# Substitutions in an antibody Fv against a carboxymuconolactone decarboxylase-like protein

The target is a bacterial carboxymuconolactone decarboxylase-like domain-containing protein.

Target sequence: MARIPLIEQRNQVEPGGEAAFDLIAESRGKVLGPFAALLHSPELAGRTAHLGAYIRFESGLSGEIRELAILTVARQMDCRYEWAMHVPLARKAGVREEAIIAIRAHRAPAGLTDDEAQIVGYVSQLLASHRVDEETYRALEARLGLRALVELTATAGYYGMIACTLNAFDVMPGPADERLPV

Starting Fv, numbered sequentially along each chain: VH: EVQLVESGGGLVKPGGSLRLSCAASGFLFEYYPMNWVRQAPGKGLEWVSSIRVFSGSSYYPDSLKGRFTISRDSAKNSLYLQMNSLRADDTAVYYCARVQMVETPSLILAPKYWGQGTLVTVSS VL: QPVLTQPPSVSGAPGQRITISCTGSSSILGAGNFVHWYQQLPGTAPKLLIYGNDKRPSGVPDRFSGSKSGTSASLAITGLQAEDEADYYCQSAHGKHGLILTFGTGTKVTVL

The predicted pose of the binder on its target:
């Protein structure tokens, strides 16, 4: 059970927040998860959803790279909700099942291809040690170019913020969803 | 509720200019791509322009590039179409439209909310 | 330049099933490009009828359905009713960010 009421219906949002609720509900079909928590601050929720839409649909990152980064954030932050929601999306984006298993089990880079290990390693270093080593940085800059590297970095930060929201308010996945042992 | 109201249409001579406005209400204006679509009398729908969210890119058919400019003013919740070097075949009802955005595995942008249109007549 | 071709007219008796075709080049109707359908009654703005190839907005009857295959899209109307007499347009969303639009030539539906 979440630590705060989740705003999942239009009449639950504070007066004046209805347009932000509608923005999120229209695009996603319903309001769940991090946005149900964020809608206690409607303007924040709207801006967060808008940035998230750029990251998910308009950035230059491939879906595979994006979902690898997101799963890595979810694992590093022990975020069960984010893991559960993104495992199916990662599969659809072409992320190998062996990579998902490796990330889930904290076995990276074991079980990863070199390309996967660069992404997972970059995000893991950034979140765990707050610095990325020279070898990893240069390899990814050469592979992705500067714009995509900035977008990868921002993706990690964005989902870190989402994970903070989900974890702080105990927003949990359903019983049938993908599990993340913590 | 989403409302779009076009204005600024009228009679103009060939070679002239006109600026159309679309007043928007009932939604977070800056967060949605917007379109202009026109329909000549007795004819079909024709795309005129699209604009991305905030200060994003504008798109036009090749035949209209350089003559028409879409813009938005977020402070006024208004979309504009500046039309220059007008020709008789620009005579049409001009609609503004806001997309419906649906997140599936892909993002679907479908013009769903339309104004009632404003008539532009280009004639000597 | 881009063209989405529809038949100029289609007719049917009440209760019948009709289809409206929409064809174009692979650059307009290829994989990854969404097709939308609009109904337009005389003197009114277009109404979104089908979006994303085959999805219905809330409030659109389930006798309207869409499909897309290859470089062809189709709108089907089952149980044709007098109120369905209108003009119908397909529309491709293509290009960067799906914000380059092409409308079809239009089809007048007549209910006999």

All structures and outcomes described here come from computational prediction, and none has been measured.

## Step 1: heavy-chain Tyr31Gln/Gln100Glu/Thr104Ser/Pro105Phe

With Tyr31Gln/Gln100Glu/Thr104Ser/Pro105Phe, predicted affinity is far lower, so the starting design remains the incumbent. Heavy-chain Tyr31 in CDR-H1 originally lies against target Leu23, Gly46 and His50. In CDR-H3, Gln100 meets target Glu26, while Thr104 and Pro105 only graze the surface. The variant cannot be placed reliably, leaving its contacts unknown. Removing an aromatic ring and putting an acid beside Glu26 are both plausible costs.

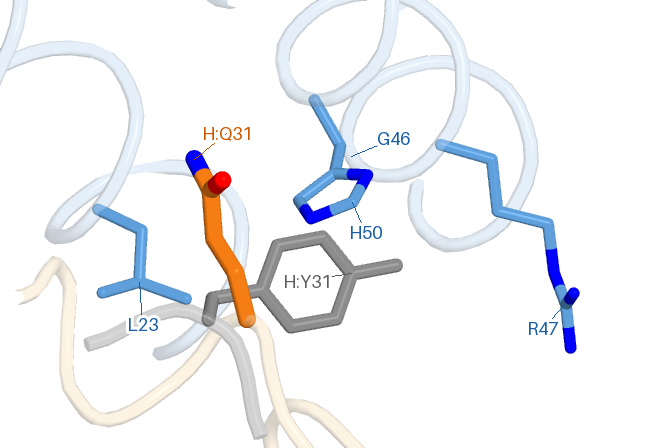
Heavy-chain Tyr31Gln, with the old side chain in gray, the new one in orange, and target Leu23, Gly46, Arg47 and His50 in blue. In every panel, a dashed line is a polar contact in that particular model; the discussion ignores those that don't recur across predictions.

## Step 2: heavy-chain Phe54Tyr/Gln100Ile

Phe54Tyr/Gln100Ile is computed to be favorable and is carried forward. In CDR-H2, Phe54 rests against target His50. Tyrosine keeps that contact, extends to target Tyr54 and Glu58, and hydrogen-bonds to the backbone of target His50 and Tyr54, presumably through its added hydroxyl. Heavy-chain Ile100 meets target Glu26 as glutamine did, although heavy-chain Tyr32 loses its hydrogen bond to that residue. The new backbone bonds may help, but neither substitution is tested alone.

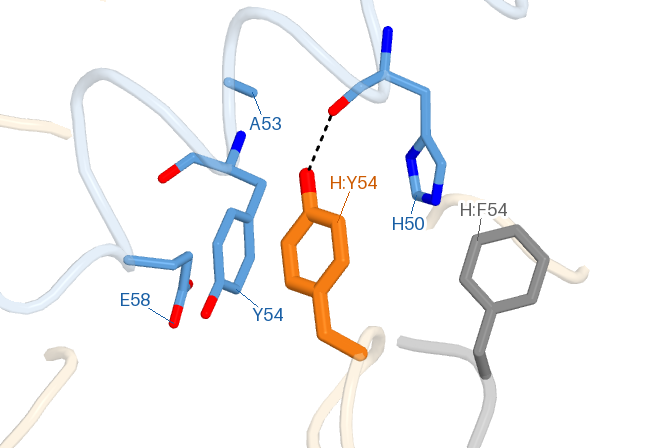
Heavy-chain Phe54Tyr beside target His50, Ala53, Tyr54 and Glu58, with the old binder laid onto the new pose.

## Step 3: heavy-chain Tyr54Trp/Pro105Asp

Predicted affinity is higher with Tyr54Trp/Pro105Asp, which becomes the incumbent. Heavy-chain Trp54 gives up the backbone bonds and wider packing of tyrosine, instead contacting and hydrogen-bonding to target His50. Heavy-chain Asp105 preserves proline's contact with target Lys92 and adds a salt bridge to it. That charge pair may offset the narrower footprint of tryptophan.

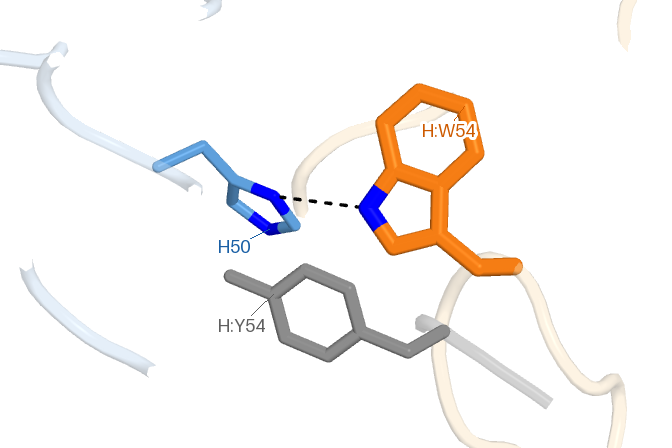
Heavy-chain Tyr54Trp at target His50, with the old binder superposed on the new pose.

## Step 4: heavy-chain Trp54Phe/Ile100Met/Asp105Pro/Ser106Glu

Trp54Phe/Ile100Met/Asp105Pro/Ser106Glu is computed to be unfavorable and is discarded. Heavy-chain Phe54 and Pro105 still touch target His50 and Lys92, respectively, but cannot supply the hydrogen bond or salt bridge. Met100 stays against target Glu26, and Glu106, like serine, only brushes target Phe57. The lost polar interactions probably outweigh a contact gained between heavy-chain Leu28 and target Leu23.

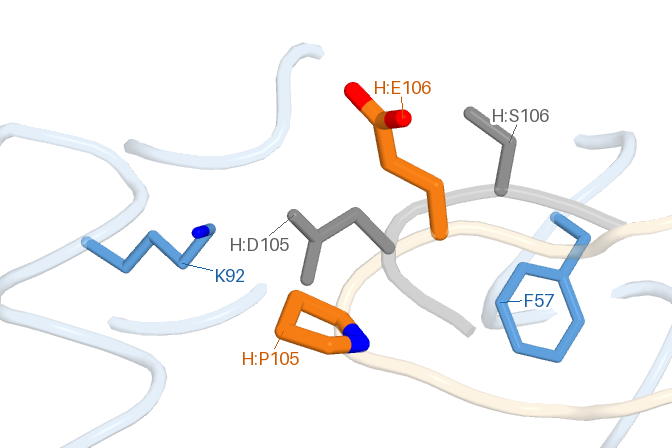
Heavy-chain Asp105Pro/Ser106Glu with target Phe57 and Lys92.

## Step 5: heavy-chain Trp54Tyr/Met101Arg

Trp54Tyr/Met101Arg lowers predicted affinity, and the incumbent stands. Heavy-chain Tyr54 again reaches target Tyr54 and Glu58 and bonds to the His50 backbone. In CDR-H3, where Met101 makes only glancing contacts, arginine forms backbone hydrogen bonds with target Glu26 and Ser27 but no salt bridge. Heavy-chain Glu103 also loses its packing against target Arg28. An unpaired charge and a disturbed loop might explain the decline.

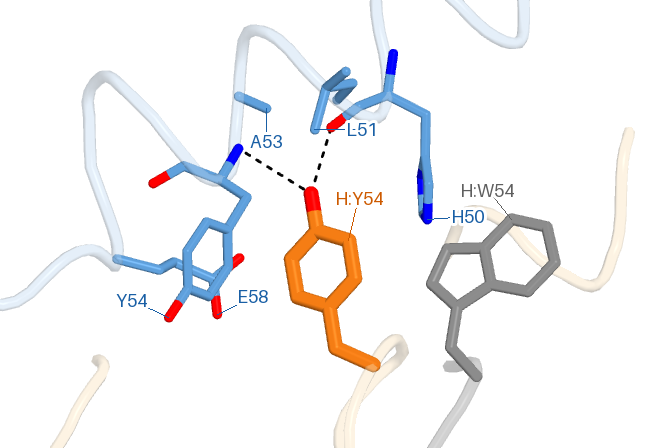
Heavy-chain Trp54Tyr among target His50, Leu51, Ala53, Tyr54 and Glu58.

## Step 6: heavy-chain Ile100Arg/Leu107Val

Ile100Arg/Leu107Val is computed to be strongly unfavorable and is not kept. In the incumbent, these CDR-H3 residues lie against target Glu26 and Phe57, respectively. The variant yields no dependable complex. Valine may be too short to cover the Phe57 ring, or arginine may fit poorly despite the nearby acid, and the two effects cannot be separated.

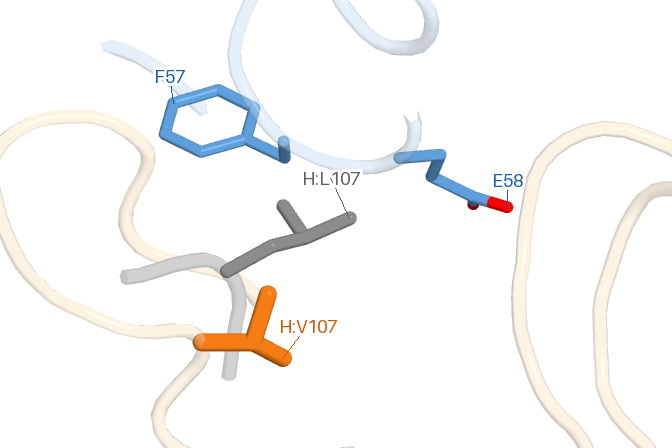
Heavy-chain Leu107Val with target Phe57 and Glu58.

## Step 7: heavy-chain Trp54Tyr/Met101Arg/Ser106Gln and light-chain Leu101Gln

Heavy-chain Trp54Tyr/Met101Arg/Ser106Gln with light-chain Leu101Gln gives higher predicted affinity, and all four substitutions enter the incumbent. Heavy-chain Tyr54 bonds to the backbone of both target His50 and Tyr54, and heavy-chain Arg101 now forms a salt bridge with target Glu58. Heavy-chain Thr104 gains a backbone hydrogen bond to target Arg56, while Asp105 loses its bridge to target Lys92.

The only sequence differences from step 5 are the two glutamines, so one or both account for the reversal. Their contacts do not show how: heavy-chain residue 106 still just skims target Phe57, and light-chain residue 101 has no persistent target contact before or after. An indirect effect on the position of CDR-H3 is possible.

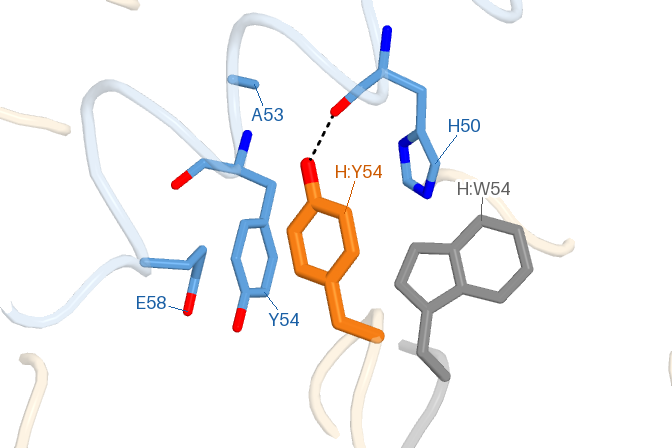
Heavy-chain Trp54Tyr near target His50, Ala53, Tyr54 and Glu58, with the old binder overlaid on the new pose.

## Step 8: heavy-chain Tyr54Phe/Ile100Gln/Arg101Met/Gln106Ser

Predicted affinity is lower after Tyr54Phe/Ile100Gln/Arg101Met/Gln106Ser, so these reversions are dropped. Heavy-chain Phe54 packs broadly but lacks the backbone bonds, and Met101 cannot pair with target Glu58. Contacts at heavy-chain positions 100 and 106 change little. Heavy-chain Tyr32 and Asp105 recover their polar links to target Glu26 and Lys92, apparently too little compensation, and Thr104 loses its bond to target Arg56.

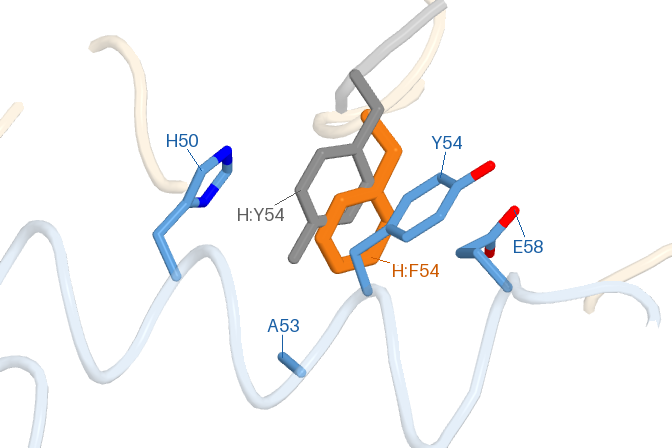
Heavy-chain Tyr54Phe beside target His50, Ala53, Tyr54 and Glu58.

## Step 9: heavy-chain Val99Ile and light-chain Gly32Asp

Combining heavy-chain Val99Ile with light-chain Gly32Asp is computed to be unfavorable, leaving the incumbent in place. Neither site, in CDR-H3 and CDR-L1 respectively, engages the target consistently in either design, so direct contacts do not explain the result. Heavy-chain Thr104 loses its bond to target Arg56 as Asp105 regains its bridge to target Lys92, suggesting a loop shift.

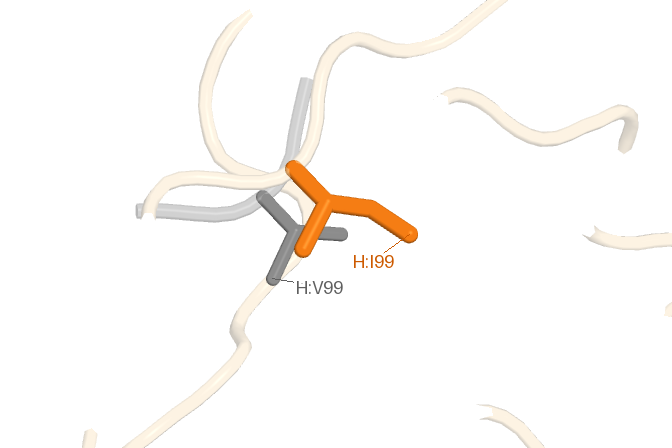
Heavy-chain Val99Ile, with no target residue near enough to be drawn.

## Step 10: heavy-chain Phe27Asp/Thr104Tyr

Phe27Asp/Thr104Tyr gives much lower predicted affinity and is rejected. Heavy-chain Tyr104 exchanges the backbone bond to target Arg56 for marginal contacts with Arg28, Arg56 and Phe57. In CDR-H1, residue 27 hardly reaches target Ala19 in either form. However, heavy-chain Leu28 loses contact with target Ala20, and Arg98 loses its salt bridge to target Glu26. Heavy-chain Phe27 may support these residues from within the antibody, a role poorly suited to aspartate.

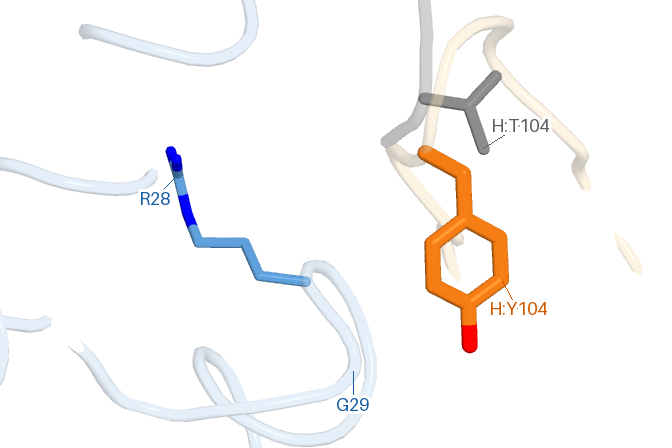
Heavy-chain Thr104Tyr with target Arg28 and Gly29.

## Step 11: heavy-chain Tyr54Phe/Ile100Glu/Arg101Met and light-chain Gln101Leu

Heavy-chain Tyr54Phe/Ile100Glu/Arg101Met with light-chain Gln101Leu is computed to be highly unfavorable, and the incumbent is retained. Heavy-chain Glu100 places a negative charge close to target Glu26, where repulsion is likely. The backbone bonds made by heavy-chain residues 54 and 104 disappear, as does the Arg101 bridge to target Glu58. Light-chain residue 101 still lacks a stable target contact. Gains from heavy-chain Tyr31 to target Arg47 and from Tyr32 to target Glu26 appear insufficient.

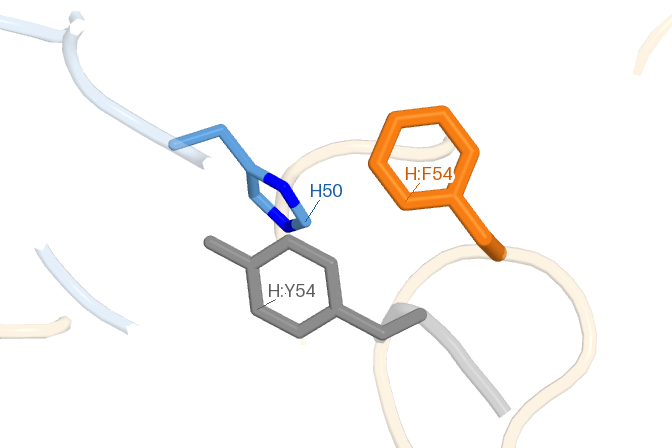
Heavy-chain Tyr54Phe at target His50, with the old binder aligned to the new pose.

## Step 12: heavy-chain Tyr54Phe/Ile100Arg

For Tyr54Phe/Ile100Arg, predicted affinity is lower, and neither substitution is kept. Heavy-chain Phe54 contacts target His50, Ala53, Tyr54 and Glu58 without the hydrogen bonds of tyrosine. Heavy-chain Arg100 lies against target Glu26 and bonds to its backbone, but forms no salt bridge. Although heavy-chain Asp105 pairs with target Lys92 again, the missing hydroxyl may cost more than these additions return.

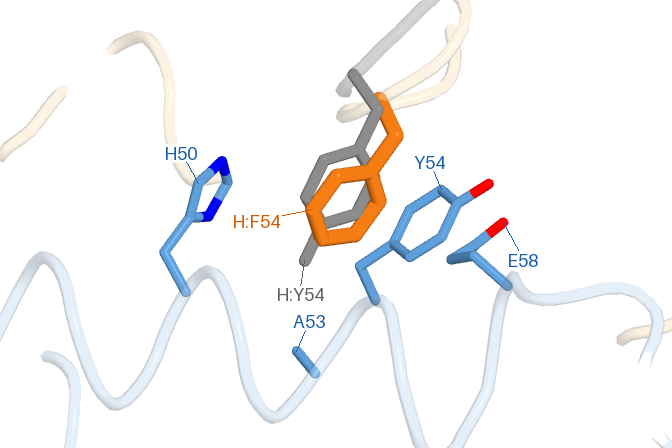
Heavy-chain Tyr54Phe among target His50, Ala53, Tyr54 and Glu58.

## Step 13: heavy-chain Tyr32Pro/Arg52Tyr/Glu103Gln/Leu107Met

Tyr32Pro/Arg52Tyr/Glu103Gln/Leu107Met sharply lowers predicted affinity and is set aside. Heavy-chain Pro32 loses tyrosine's contact with target Leu23, and Tyr52 in CDR-H2 cannot replace arginine's salt bridge to target Glu58. Heavy-chain Gln103 hydrogen-bonds to target Ser27 and Arg28 but, being neutral, forfeits the bridges to Arg28 and Arg56. Heavy-chain Met107 still covers target Phe57, while heavy-chain Tyr54 loses its backbone bonds. Lost charge pairing is a likely contributor among several.

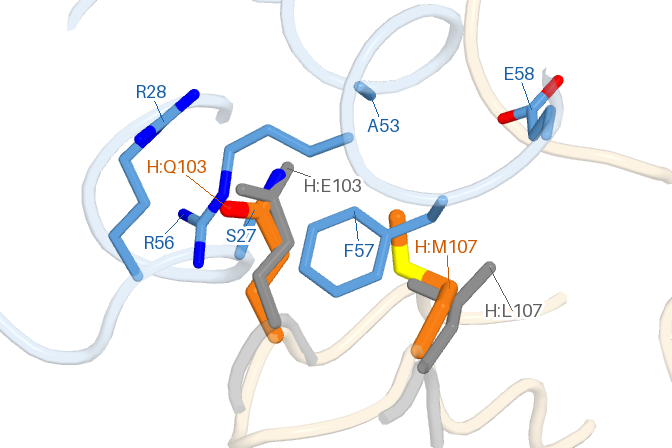
Heavy-chain Glu103Gln/Leu107Met with target Ser27, Arg28, Ala53, Arg56, Phe57 and Glu58.

## Step 14: heavy-chain Tyr54Leu/Ile100Val

Tyr54Leu/Ile100Val is computed to be unfavorable and does not displace the incumbent. Heavy-chain Leu54 retains only packing against target His50, consistent with the loss of both ring and hydroxyl, while Val100 still meets target Glu26. As in step 8, heavy-chain Tyr32 and Asp105 regain their polar contacts and Thr104 loses its own.

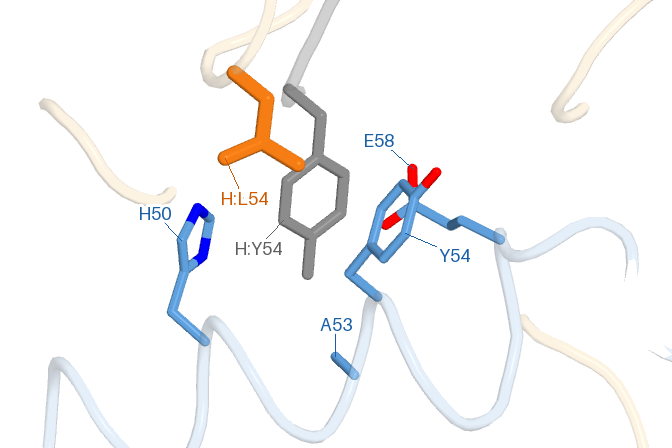
Heavy-chain Tyr54Leu near target His50, Ala53, Tyr54 and Glu58.

## Step 15: heavy-chain Arg52Lys/Arg101Gln

Predicted affinity is lower with Arg52Lys/Arg101Gln, so both arginines stay. Heavy-chain Lys52 maintains its salt bridge to target Glu58. Heavy-chain Gln101 loses its bridge to the same acid and only grazes target Glu26, Ser27 and Ala53. This suggests that Glu58 is better served by both positive partners, though lysine could also be a poorer fit than arginine.

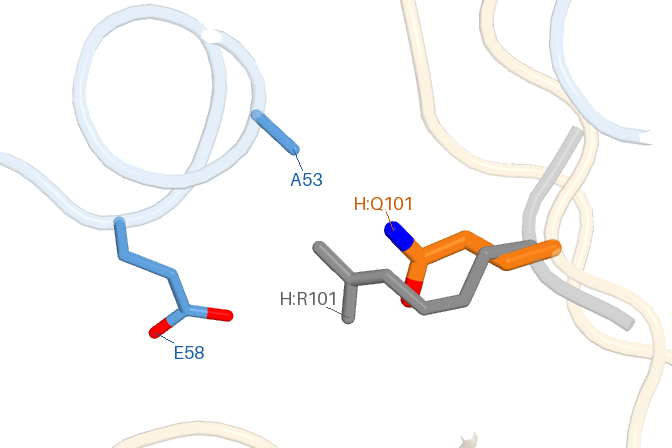
Heavy-chain Arg101Gln with target Ala53 and Glu58.

## Step 16: heavy-chain Phe27Tyr/Tyr32Ser

Phe27Tyr/Tyr32Ser is computed to be very unfavorable and is not adopted. Heavy-chain Tyr27, like phenylalanine, scarcely meets target Ala19. The small Ser32 no longer reaches target Leu23, and heavy-chain Tyr54 loses its bond to the backbone of target Tyr54. Uncovering the leucine may be costly, but a structural effect of the new hydroxyl at heavy-chain position 27 cannot be excluded.

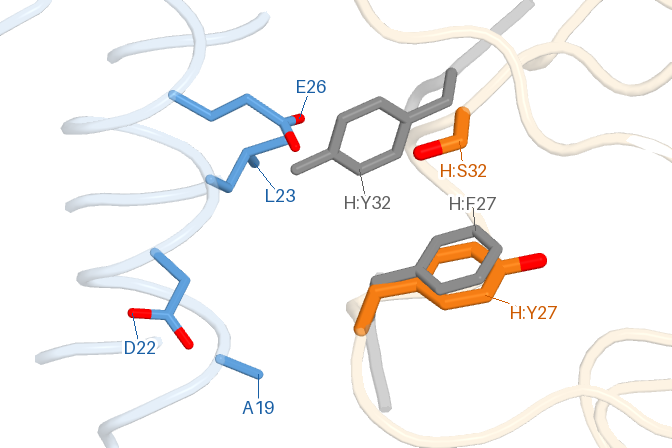
Heavy-chain Phe27Tyr/Tyr32Ser beside target Ala19, Asp22, Leu23 and Glu26.

## Step 17: heavy-chain Tyr54Phe/Glu103Arg

Tyr54Phe/Glu103Arg leaves predicted affinity far lower, and the incumbent holds. Heavy-chain Glu103 ordinarily bridges target Arg28 and Arg56, lies against Ser27 and Phe57, and shares a backbone hydrogen bond with Ser27. No trustworthy arrangement emerges for the variant. Placing an arginine near those target arginines probably turns attraction into repulsion, compounding the loss of the heavy-chain Tyr54 hydroxyl.

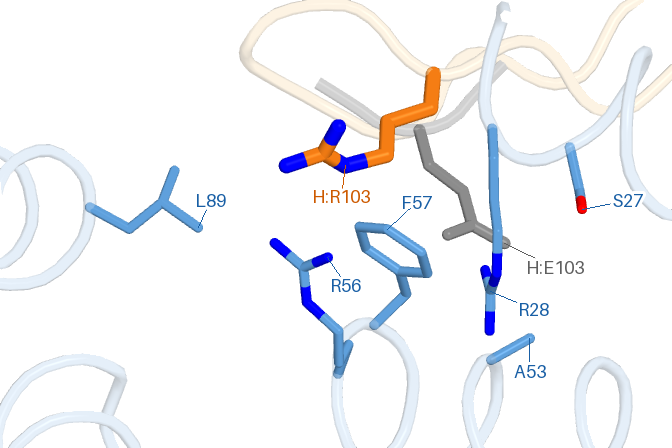
Heavy-chain Glu103Arg with target Ser27, Arg28, Ala53, Arg56, Phe57 and Leu89.

## Heavy-chain Phe54Tyr/Gln100Ile/Met101Arg/Pro105Asp/Ser106Gln and light-chain Leu101Gln

The best design overall is that of step 7, with a confidently modelled interface and far higher predicted affinity than the starting Fv.

Final sequence: VH: EVQLVESGGGLVKPGGSLRLSCAASGFLFEYYPMNWVRQAPGKGLEWVSSIRVYSGSSYYPDSLKGRFTISRDSAKNSLYLQMNSLRADDTAVYYCARVIRVETDQLILAPKYWGQGTLVTVSS VL: QPVLTQPPSVSGAPGQRITISCTGSSSILGAGNFVHWYQQLPGTAPKLLIYGNDKRPSGVPDRFSGSKSGTSASLAITGLQAEDEADYYCQSAHGKHGLIQTFGTGTKVTVL

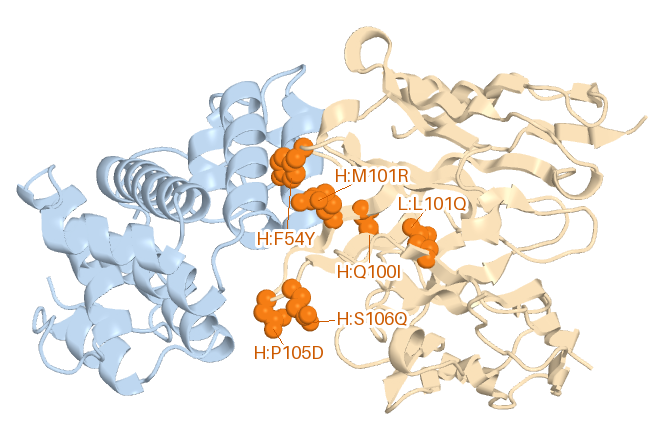
The whole final complex, with the target pale blue, the binder pale orange, and side chains that differ from the start as orange spheres.

The predictions favor a binder whose heavy-chain loops match the charges on this helical surface. Heavy-chain Glu103 supplies an acid for target Arg28 and Arg56, heavy-chain Arg52 and Arg101 pair with target Glu58, and heavy-chain Arg98 pairs with target Glu26. Arg101 features in an improvement only alongside heavy-chain Gln106 and light-chain Gln101. Heavy-chain Asp105 contacts target Lys92, but a salt bridge there appears dispensable.

Around these charges, the models favor heavy-chain Leu28, Tyr31 and Tyr32 over the hydrophobic patch at target Leu23, heavy-chain Ile100 against target Glu26, and heavy-chain Leu107 against target Phe57. Heavy-chain position 54 appears best filled by an aromatic residue that can also hydrogen-bond at target His50: tyrosine or tryptophan, depending on the accompanying substitutions.

Because every step combines substitutions, what to avoid is also an inference. On the heavy chain, the predictions argue against an acid at position 100, loss or reversal of the charge at 103, a side chain unable to hydrogen-bond at 54, removal of the ring at 32, and replacement of Phe27 or Thr104.